# A nanobody against maize actin-depolymerizing factor 3

This site on actin-depolymerizing factor 3 from Zea mays mixes arginines and lysines with aspartates, exposed backbone and a few hydrophobic side chains. A binder must cover those polar groups and replace their bonds to water without pushing like charges together.

Target sequence: MANARSGVAVNDECMLKFGELQSKRLHRFITFKMDDKFKEIVVDQVGDRATSYDDFTNSLPENDCRYAIYDFDFVTAEDVQKSRIFYILWSPSSAKVKSKMLYASSNQKFKSGLNGIQVELQATDASEISLDEIKDRAR

Starting nanobody: QVQLVESGGGLVQAGGSLRLSCAASGFRRFVLSTYWYRQAPGKEREWVAAIIIILGSIEYADSVKGRFTISRDNAKNTVYLQMNSLKPEDTAVYYCYVSLDPQYWGQGTQVTVSA

The two are predicted to dock like this:
Amino acid sequence: MANARSGVAVNDECMLKFGELQSKRLHRFITFKMDDKFKEIVVDQVGDRATSYDDFTNSLPENDCRYAIYDFDFVTAEDVQKSRIFYILWSPSSAKVKSKMLYASSNQKFKSGLNGIQVELQATDASEISLDEIKDRAR
Amino acid sequence: QVQLVESGGGLVQAGGSLRLSCAASGFRRFVLSTYWYRQAPGKEREWVAAIIIILGSIEYADSVKGRFTISRDNAKNTVYLQMNSLKPEDTAVYYCYVSLDPQYWGQGTQVTVSA
Repeated sequence: MANARSGVAVNDECMLKFGELQSKRLHRFITFKMDDKFKEIVVDQVGDRATSYDDFTNSLPENDCRYAIYDFDFVTAEDVQKSRIFYILWSPSSAKVKSKMLYASSNQKFKSGLNGIQVELQATDASEISLDEIKDRAR
Repeated sequence: QVQLVESGGGLVQAGGSLRLSCAASGFRRFVLSTYWYRQAPGKEREWVAAIIIILGSIEYADSVKGRFTISRDNAKNTVYLQMNSLKPEDTAVYYCYVSLDPQYWGQGTQVTVSA
């Protein structure tokens, strides 16, 4: 049997939802997952602009990987609103090894389709994406 | 601190109009992206319209396009939602929301549209 690594496709809805977030600011966050057969990356959850940061981090499974986009809004000391679009590879230690390997190997291809990402993170637990960490990286 | 106060809700007959206001305080000028949401009893909160300062754009949910208009008066630090051709299904509490983390919400204003 061939030992070729599996190619993981990207469902078109992933780029459509990202576009709604980036071009229209209609979503706070989007999570993406591989399907059960590891053939395709699909949209997992979409949080509207009113979603809290805690609700976002609670949407990340303890025992499985995700890709995530989070649009962080803030106001500068000069009362100017800005945002930063974060890309997060969520790869918790307790996820299955095969899942961690496939998410890692597909990461660059998936990310390259998301034009306009401003900050990238990898995280293995929630402390690595605390709100304080997000604020620090948004500068 | 940003504080938001909605006003302008009330009871109107179908086909009527209302103008909602969202007045902000806590900044010298309120120049922030502002979203209108609504929630009918027993239903999930639904996005309605947004004025998005960082893009210089305005967006509407499909259900209200052509009937509702969002606008801003910078001198009064106020965002408006003009609602025309109202339908019974527009009945809800309407909230303004400033797109920041942490969240800033108004208290809501009731809109009731009778048949």

All structures and outcomes here are computer predictions, with binding judged from a model's rating of the interface rather than measured. Numbering is sequential along each chain, not by an antibody scheme.

At the start, binder Tyr35 and Tyr97 hydrogen-bond to target Arg49, while CDR2 lies against target Ser23 to Leu26. Each step alters the parent sequence, meaning the best nanobody so far.

## Step 1: Asp101→Glu

With Asp101→Glu in CDR3, the modelled interaction gets stronger. Aspartate only grazes target Phe72, Asp73 and Leu131, whereas glutamate rests against Phe72 and Leu131 and hydrogen-bonds to the target's Tyr53 backbone. The extra methylene probably supplies reach while preserving charge. Glu101 is carried forward.

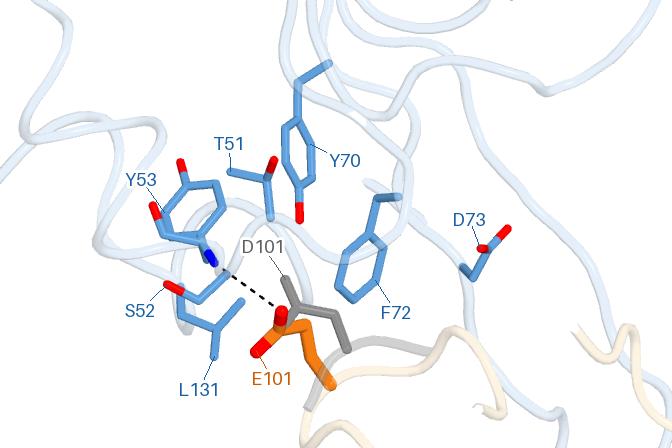
Asp101→Glu near target Tyr53, Phe72 and Leu131, with the old side chain gray, the new one orange and target residues blue. The close-ups each come from a single predicted structure, whose polar contacts are dashed; the text follows the consensus of the predictions, so the two can differ.

## Step 2: Ile52→Tyr

Ile52→Tyr in CDR2 scores far below the parent sequence. Tyrosine keeps the contact with target Arg25 and adds a hydrogen bond to its backbone, but binder Leu55 loses target Lys24. The ring may fit poorly among its present neighbours, though the contacts hardly explain so large a drop.

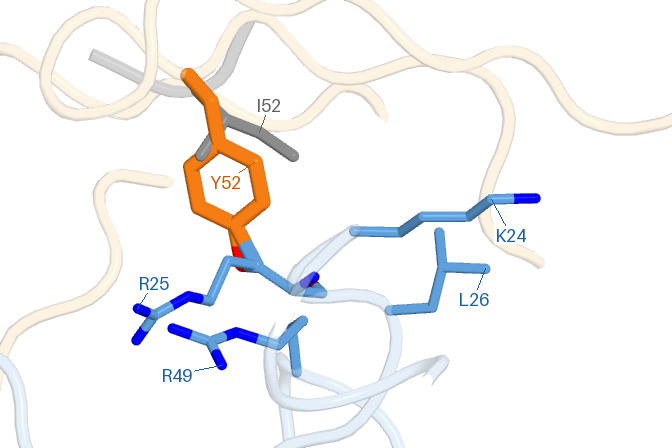
Ile52→Tyr beside target Lys24, Arg25 and Leu26.

## Step 3: Gln103→His

Gln103→His in CDR3 weakens the modelled interaction. Glutamine hydrogen-bonds to the backbone of target Ala50 and Thr51, while histidine merely lies against Ala50 and Ser52. A flexible amide seems to meet this backbone better than a rigid ring.

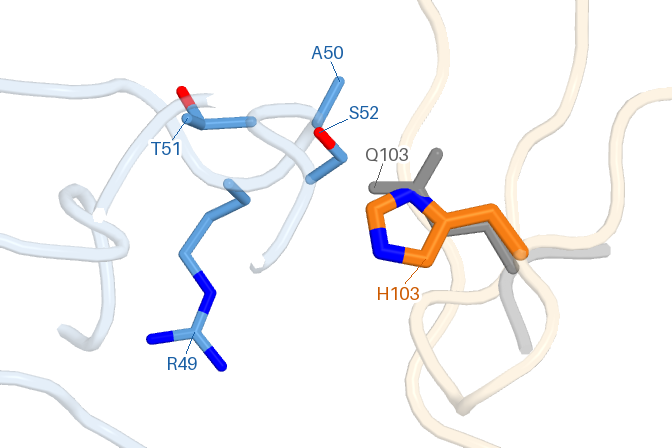
Gln103→His with target Ala50, Thr51 and Ser52.

## Step 4: Arg29→Ser

Arg29→Ser in CDR1 scores about level with the parent sequence. Neither residue holds a steady target contact, which may explain the indifference, although a few contacts appear elsewhere. The parent keeps arginine.

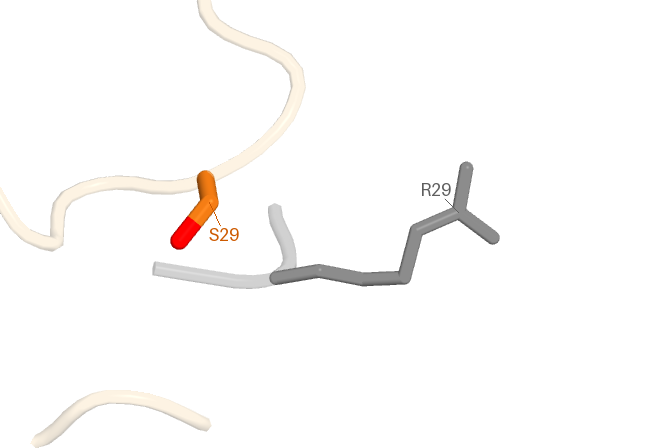
Arg29→Ser, with no target residue close enough to draw.

## Step 5: Val31→Pro/Ser33→Met/Leu55→Val/Leu100→Ile

Val31→Pro/Ser33→Met/Leu55→Val/Leu100→Ile leaves the modelled interaction essentially unchanged. Met33 trades serine's hydrogen bonds to target Gln81 for contact with Asp73. Val55 loses target Lys24, Ile100 loses target Phe74 and Val75, and position 31 stays peripheral. New backbone hydrogen bonds from binder Phe30 and Leu32 to target Gln81 may offset the losses. The set is not adopted.

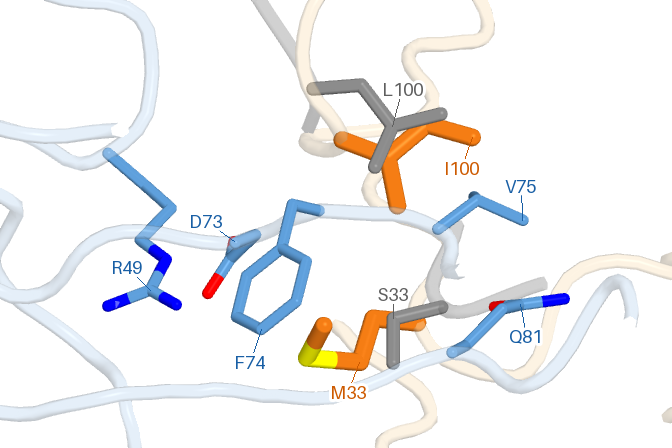
Leu100→Ile and Ser33→Met near target Asp73, Phe74, Val75 and Gln81.

## Step 6: Phe30→Arg/Leu32→Trp/Tyr35→Phe/Ser99→Arg

Phe30→Arg/Leu32→Trp/Tyr35→Phe/Ser99→Arg scores far below the parent sequence, and the variant cannot be placed reliably. In the parent, Phe30 and Leu32 touch target Asp79 and Gln81, Tyr35 hydrogen-bonds to target Arg25 and Arg49, and Ser99 to target Arg28 and Asp73. Removing the tyrosine hydroxyl or crowding arginine among arginines could each hurt, but neither is isolated.

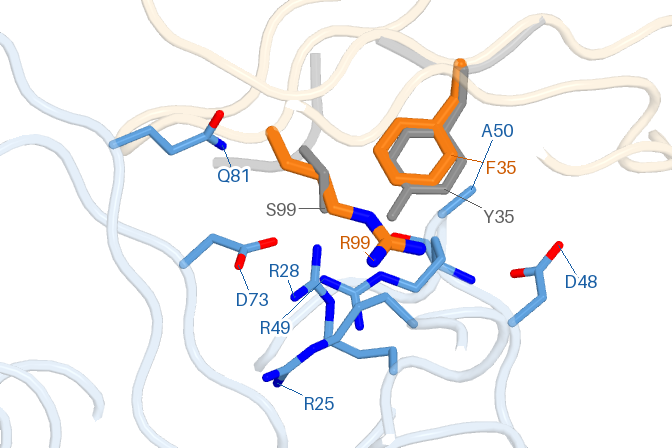
Ser99→Arg and Tyr35→Phe laid onto the parent's pose, near target Arg25, Arg28, Arg49 and Asp73.

## Step 7: Arg28→Lys/Arg29→Ser/Ile52→Tyr/Leu55→Val

Arg28→Lys/Arg29→Ser/Ile52→Tyr/Leu55→Val strengthens the modelled interaction, and all four substitutions enter the parent sequence. Binder Lys28 forms a salt bridge with target Asp79, where arginine had no steady contact, while Ser29 only skims the surface. Tyr52 and Val55 both touch target Arg25, and Tyr52 hydrogen-bonds to target Asp73. Val55 gives up target Lys24, whose backbone now bonds to binder Ser57. The binder's Phe30 and Leu32 backbones replace Ser33 in holding target Gln81.

Tyr52 alone was costly in step 2, so context matters. Perhaps the smaller Val55 lets the ring settle differently, but no single substitution can take the credit.

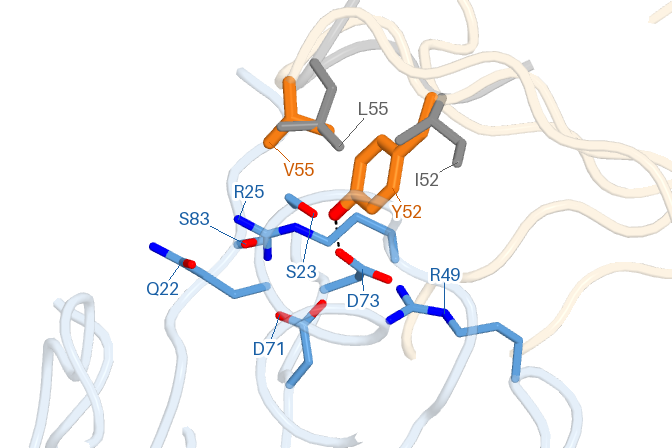
Leu55→Val and Ile52→Tyr with target Ser23, Arg25 and Asp73.

## Step 8: Ser57→Arg

After Ser57→Arg in CDR2, the modelled interaction gets weaker. Serine's hydrogen bond to the target's Lys24 backbone gives way to one with the Ser23 backbone, and arginine lies along Lys24. Despite gains in CDR3, binder Phe30 and Tyr35 lose bonds to target Gln81 and Arg25. A long cation may suit this basic stretch poorly.

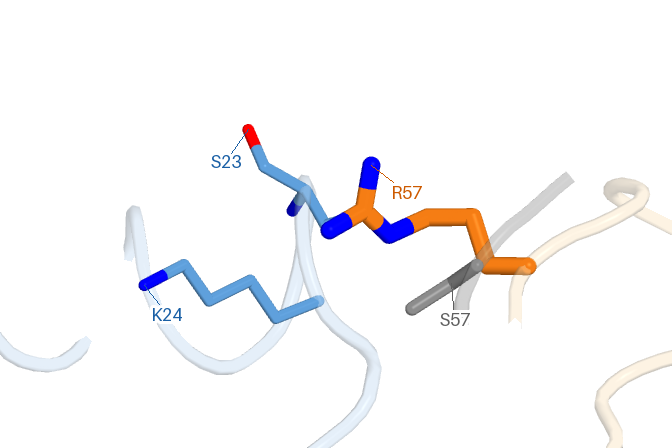
Ser57→Arg beside target Ser23 and Lys24.

## Step 9: Ser99→Tyr

The CDR3 substitution Ser99→Tyr scores far below the parent sequence. Serine's hydrogen bond to target Asp73 is replaced by ring contacts with target Arg28 and Asp73 and a bond to Tyr70. Binder Phe30 and Leu32 lose their hold on target Gln81, though Ser33 regains it. Bulk in this polar spot plausibly displaces CDR1.

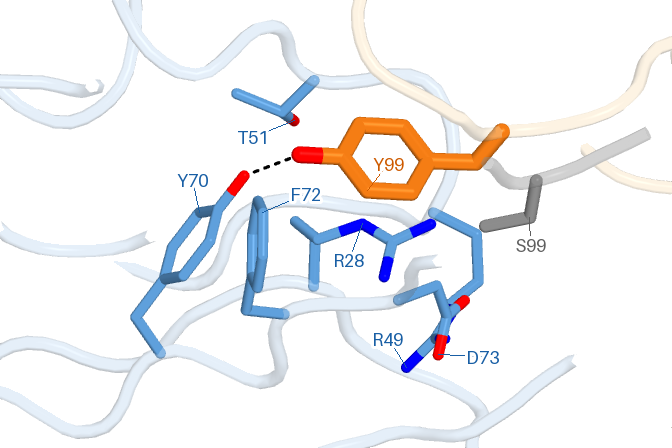
Ser99→Tyr among target Arg28, Tyr70 and Asp73.

## Step 10: Phe30→Met/Val31→Lys/Tyr35→Val/Tyr97→Asp

With Phe30→Met/Val31→Lys/Tyr35→Val/Tyr97→Asp, the modelled interaction gets much weaker and no dependable complex emerges. The parent's Phe30 bonds to target Gln81 through its backbone, and Val31 scarcely reaches it. Both tyrosines hydrogen-bond to target Arg49, so their removal is the likelier cause, though unproven.

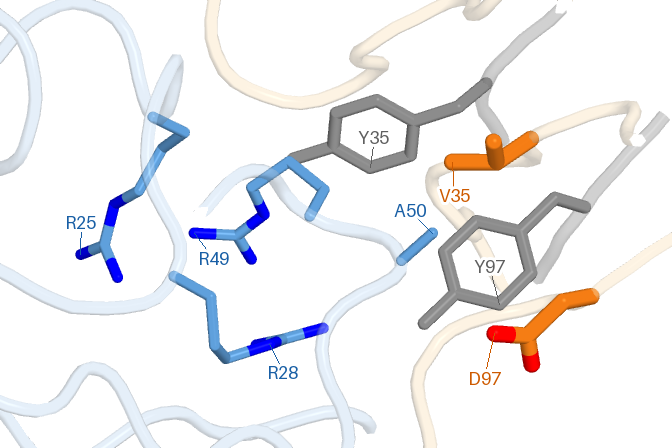
Tyr97→Asp and Tyr35→Val with target Arg25, Arg49 and Ala50.

## Step 11: Val31→Pro/Thr34→Phe/Tyr52→Ile/Ile53→Lys

Val31→Pro/Thr34→Phe/Tyr52→Ile/Ile53→Lys scores below the parent sequence. Ile52 still touches target Arg25 but cannot hydrogen-bond to Asp73, and binder Ser57 loses its bond to target Lys24. These losses may explain the decline. The other three positions make little or no target contact before or after, but could affect the binder's own shape.

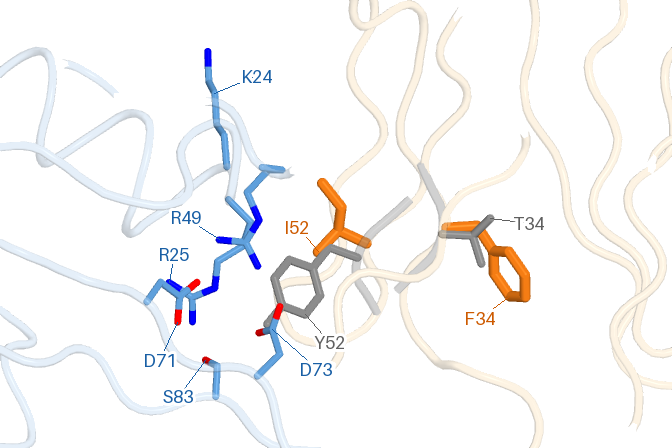
Tyr52→Ile and Thr34→Phe with target Lys24, Arg25 and Asp73.

## Step 12: Ser33→Gln

Ser33→Gln in CDR1 scores above the parent sequence and is carried forward. Serine brushes target Gln81, whereas glutamine brushes Asp73. Binder Ser99 loses its hydrogen bond to target Asp73, and Leu100 its contact with target Gln81. These contacts do not explain the gain.

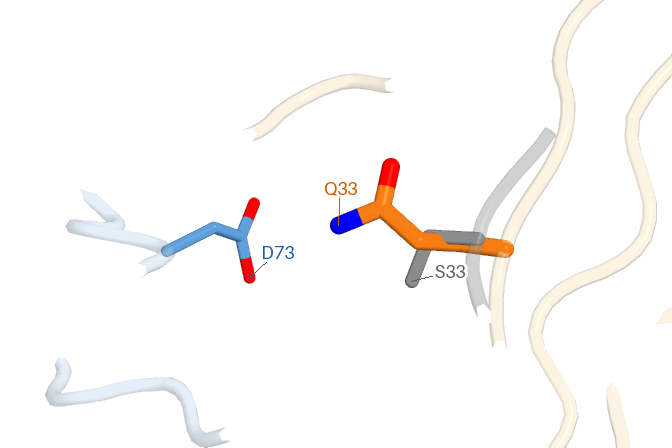
Ser33→Gln near target Asp73.

## Step 13: Ile54→Val

Ile54→Val in CDR2 makes the modelled interaction much weaker. Isoleucine only just reaches target Gln81, and valine has no lasting contact. Although CDR3 regains two contacts, binder Tyr52 and Ser57 lose their bonds to target Asp73 and Lys24, and Val55 leaves target Arg25. Isoleucine may therefore support the shape of the loop.

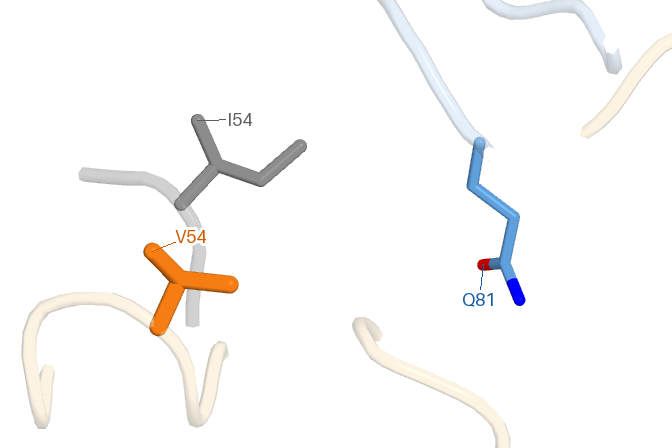
Ile54→Val near target Gln81.

## Step 14: Phe30→Asn/Tyr52→Asp/Tyr97→Val/Ser99→Asp

Phe30→Asn/Tyr52→Asp/Tyr97→Val/Ser99→Asp scores far below the parent sequence, leaving the binding geometry uncertain. The replaced residues hydrogen-bond to target Gln81, Asp73, Arg49 and Arg28. Aspartates might seem suited to the target's arginines, but target Asp73 is also nearby and two aromatic surfaces disappear. Their separate effects are unknown.

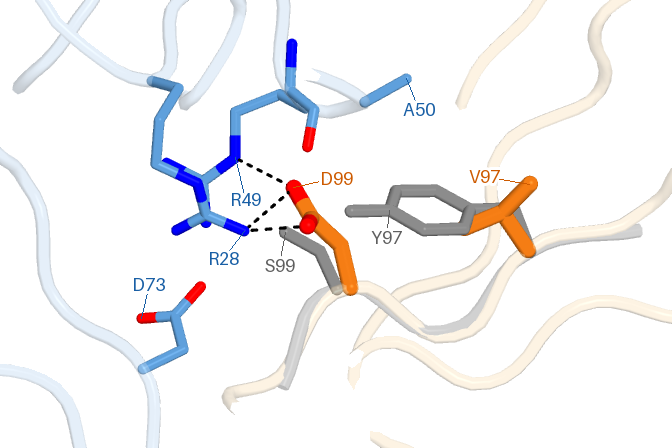
Ser99→Asp and Tyr97→Val with target Arg28, Arg49 and Asp73.

## Step 15: Leu32→Ile/Tyr35→Met/Glu59→Lys/Ser99→Arg

Under Leu32→Ile/Tyr35→Met/Glu59→Lys/Ser99→Arg, the modelled interaction weakens sharply, with no trustworthy structure to inspect. In the parent, Leu32 holds target Gln81, Glu59 lies against target Lys24 and Leu26, and Tyr35 and Ser99 both bond to target Arg49. Adding positive charge near basic residues while removing the tyrosine is a plausible combined cause.

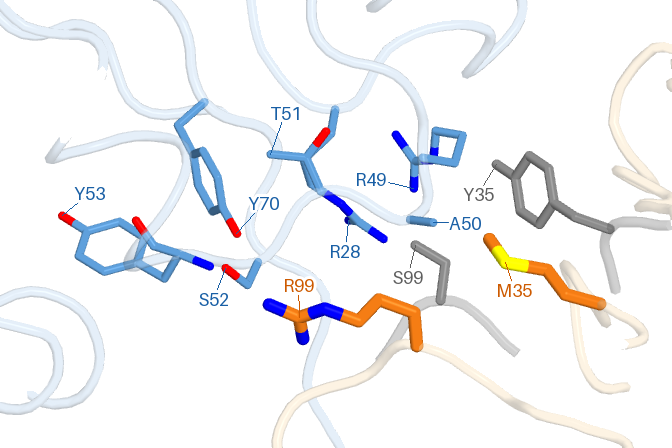
Ser99→Arg and Tyr35→Met with target Arg28, Arg49 and Tyr70.

## Step 16: Gln33→Lys

Gln33→Lys scores far below the parent sequence. Lysine turns a glancing contact with target Asp73 into a salt bridge, but sits close to the like charge of target Arg49. The same three CDR2 contacts vanish as in step 13. Repulsion, and competition with binder Tyr52 for Asp73, may outweigh the new bridge.

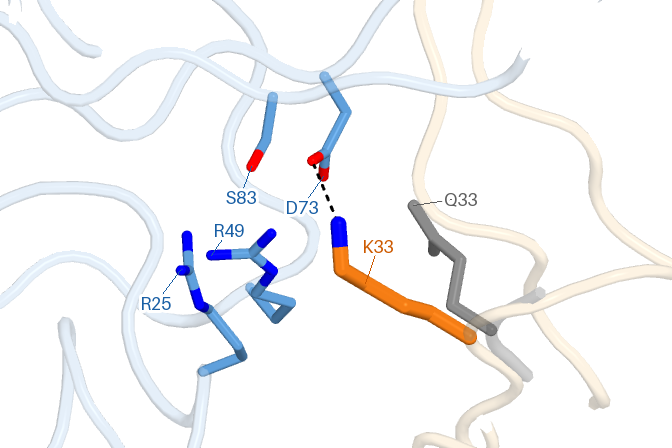
Gln33→Lys among target Arg25, Arg49 and Asp73.

## The resulting design and what the target wants

The best design, from step 12, carries Arg28→Lys/Arg29→Ser/Ser33→Gln/Ile52→Tyr/Leu55→Val/Asp101→Glu. It scores far above the start, and its interface is predicted with confidence.

Final sequence: QVQLVESGGGLVQAGGSLRLSCAASGFKSFVLQTYWYRQAPGKEREWVAAIYIIVGSIEYADSVKGRFTISRDNAKNTVYLQMNSLKPEDTAVYYCYVSLEPQYWGQGTQVTVSA

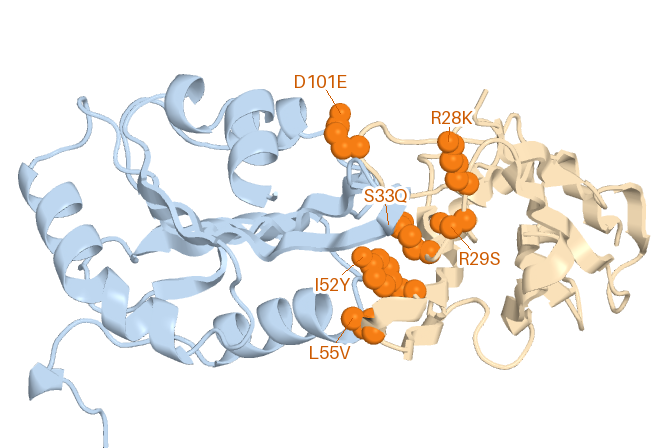
The final complex, with the target pale blue, the binder pale orange and side chains that differ from the start as orange spheres.

The predictions favor neutral hydrogen-bonding side chains around the target's charged centre: binder Tyr35 and Tyr97 against target Arg49, a small serine at 99, and glutamine at 33. In CDR3, they favor glutamate's reach at 101 and an amide at 103, while Leu100 covers target Asp73 to Val75. Framework Tyr37, Trp47 and Trp105 add aromatic contacts but remain untested.

Binder Tyr52 is favored only in combination, here with Lys28, Ser29 and Val55. Nearby, the predictions prefer Ile54 and Ser57, while the CDR1 backbone holds target Gln81. They disfavor bulk at binder position 99, cations at 33 or 57, shortening Ile54, and combinations that remove Tyr35 or Tyr97.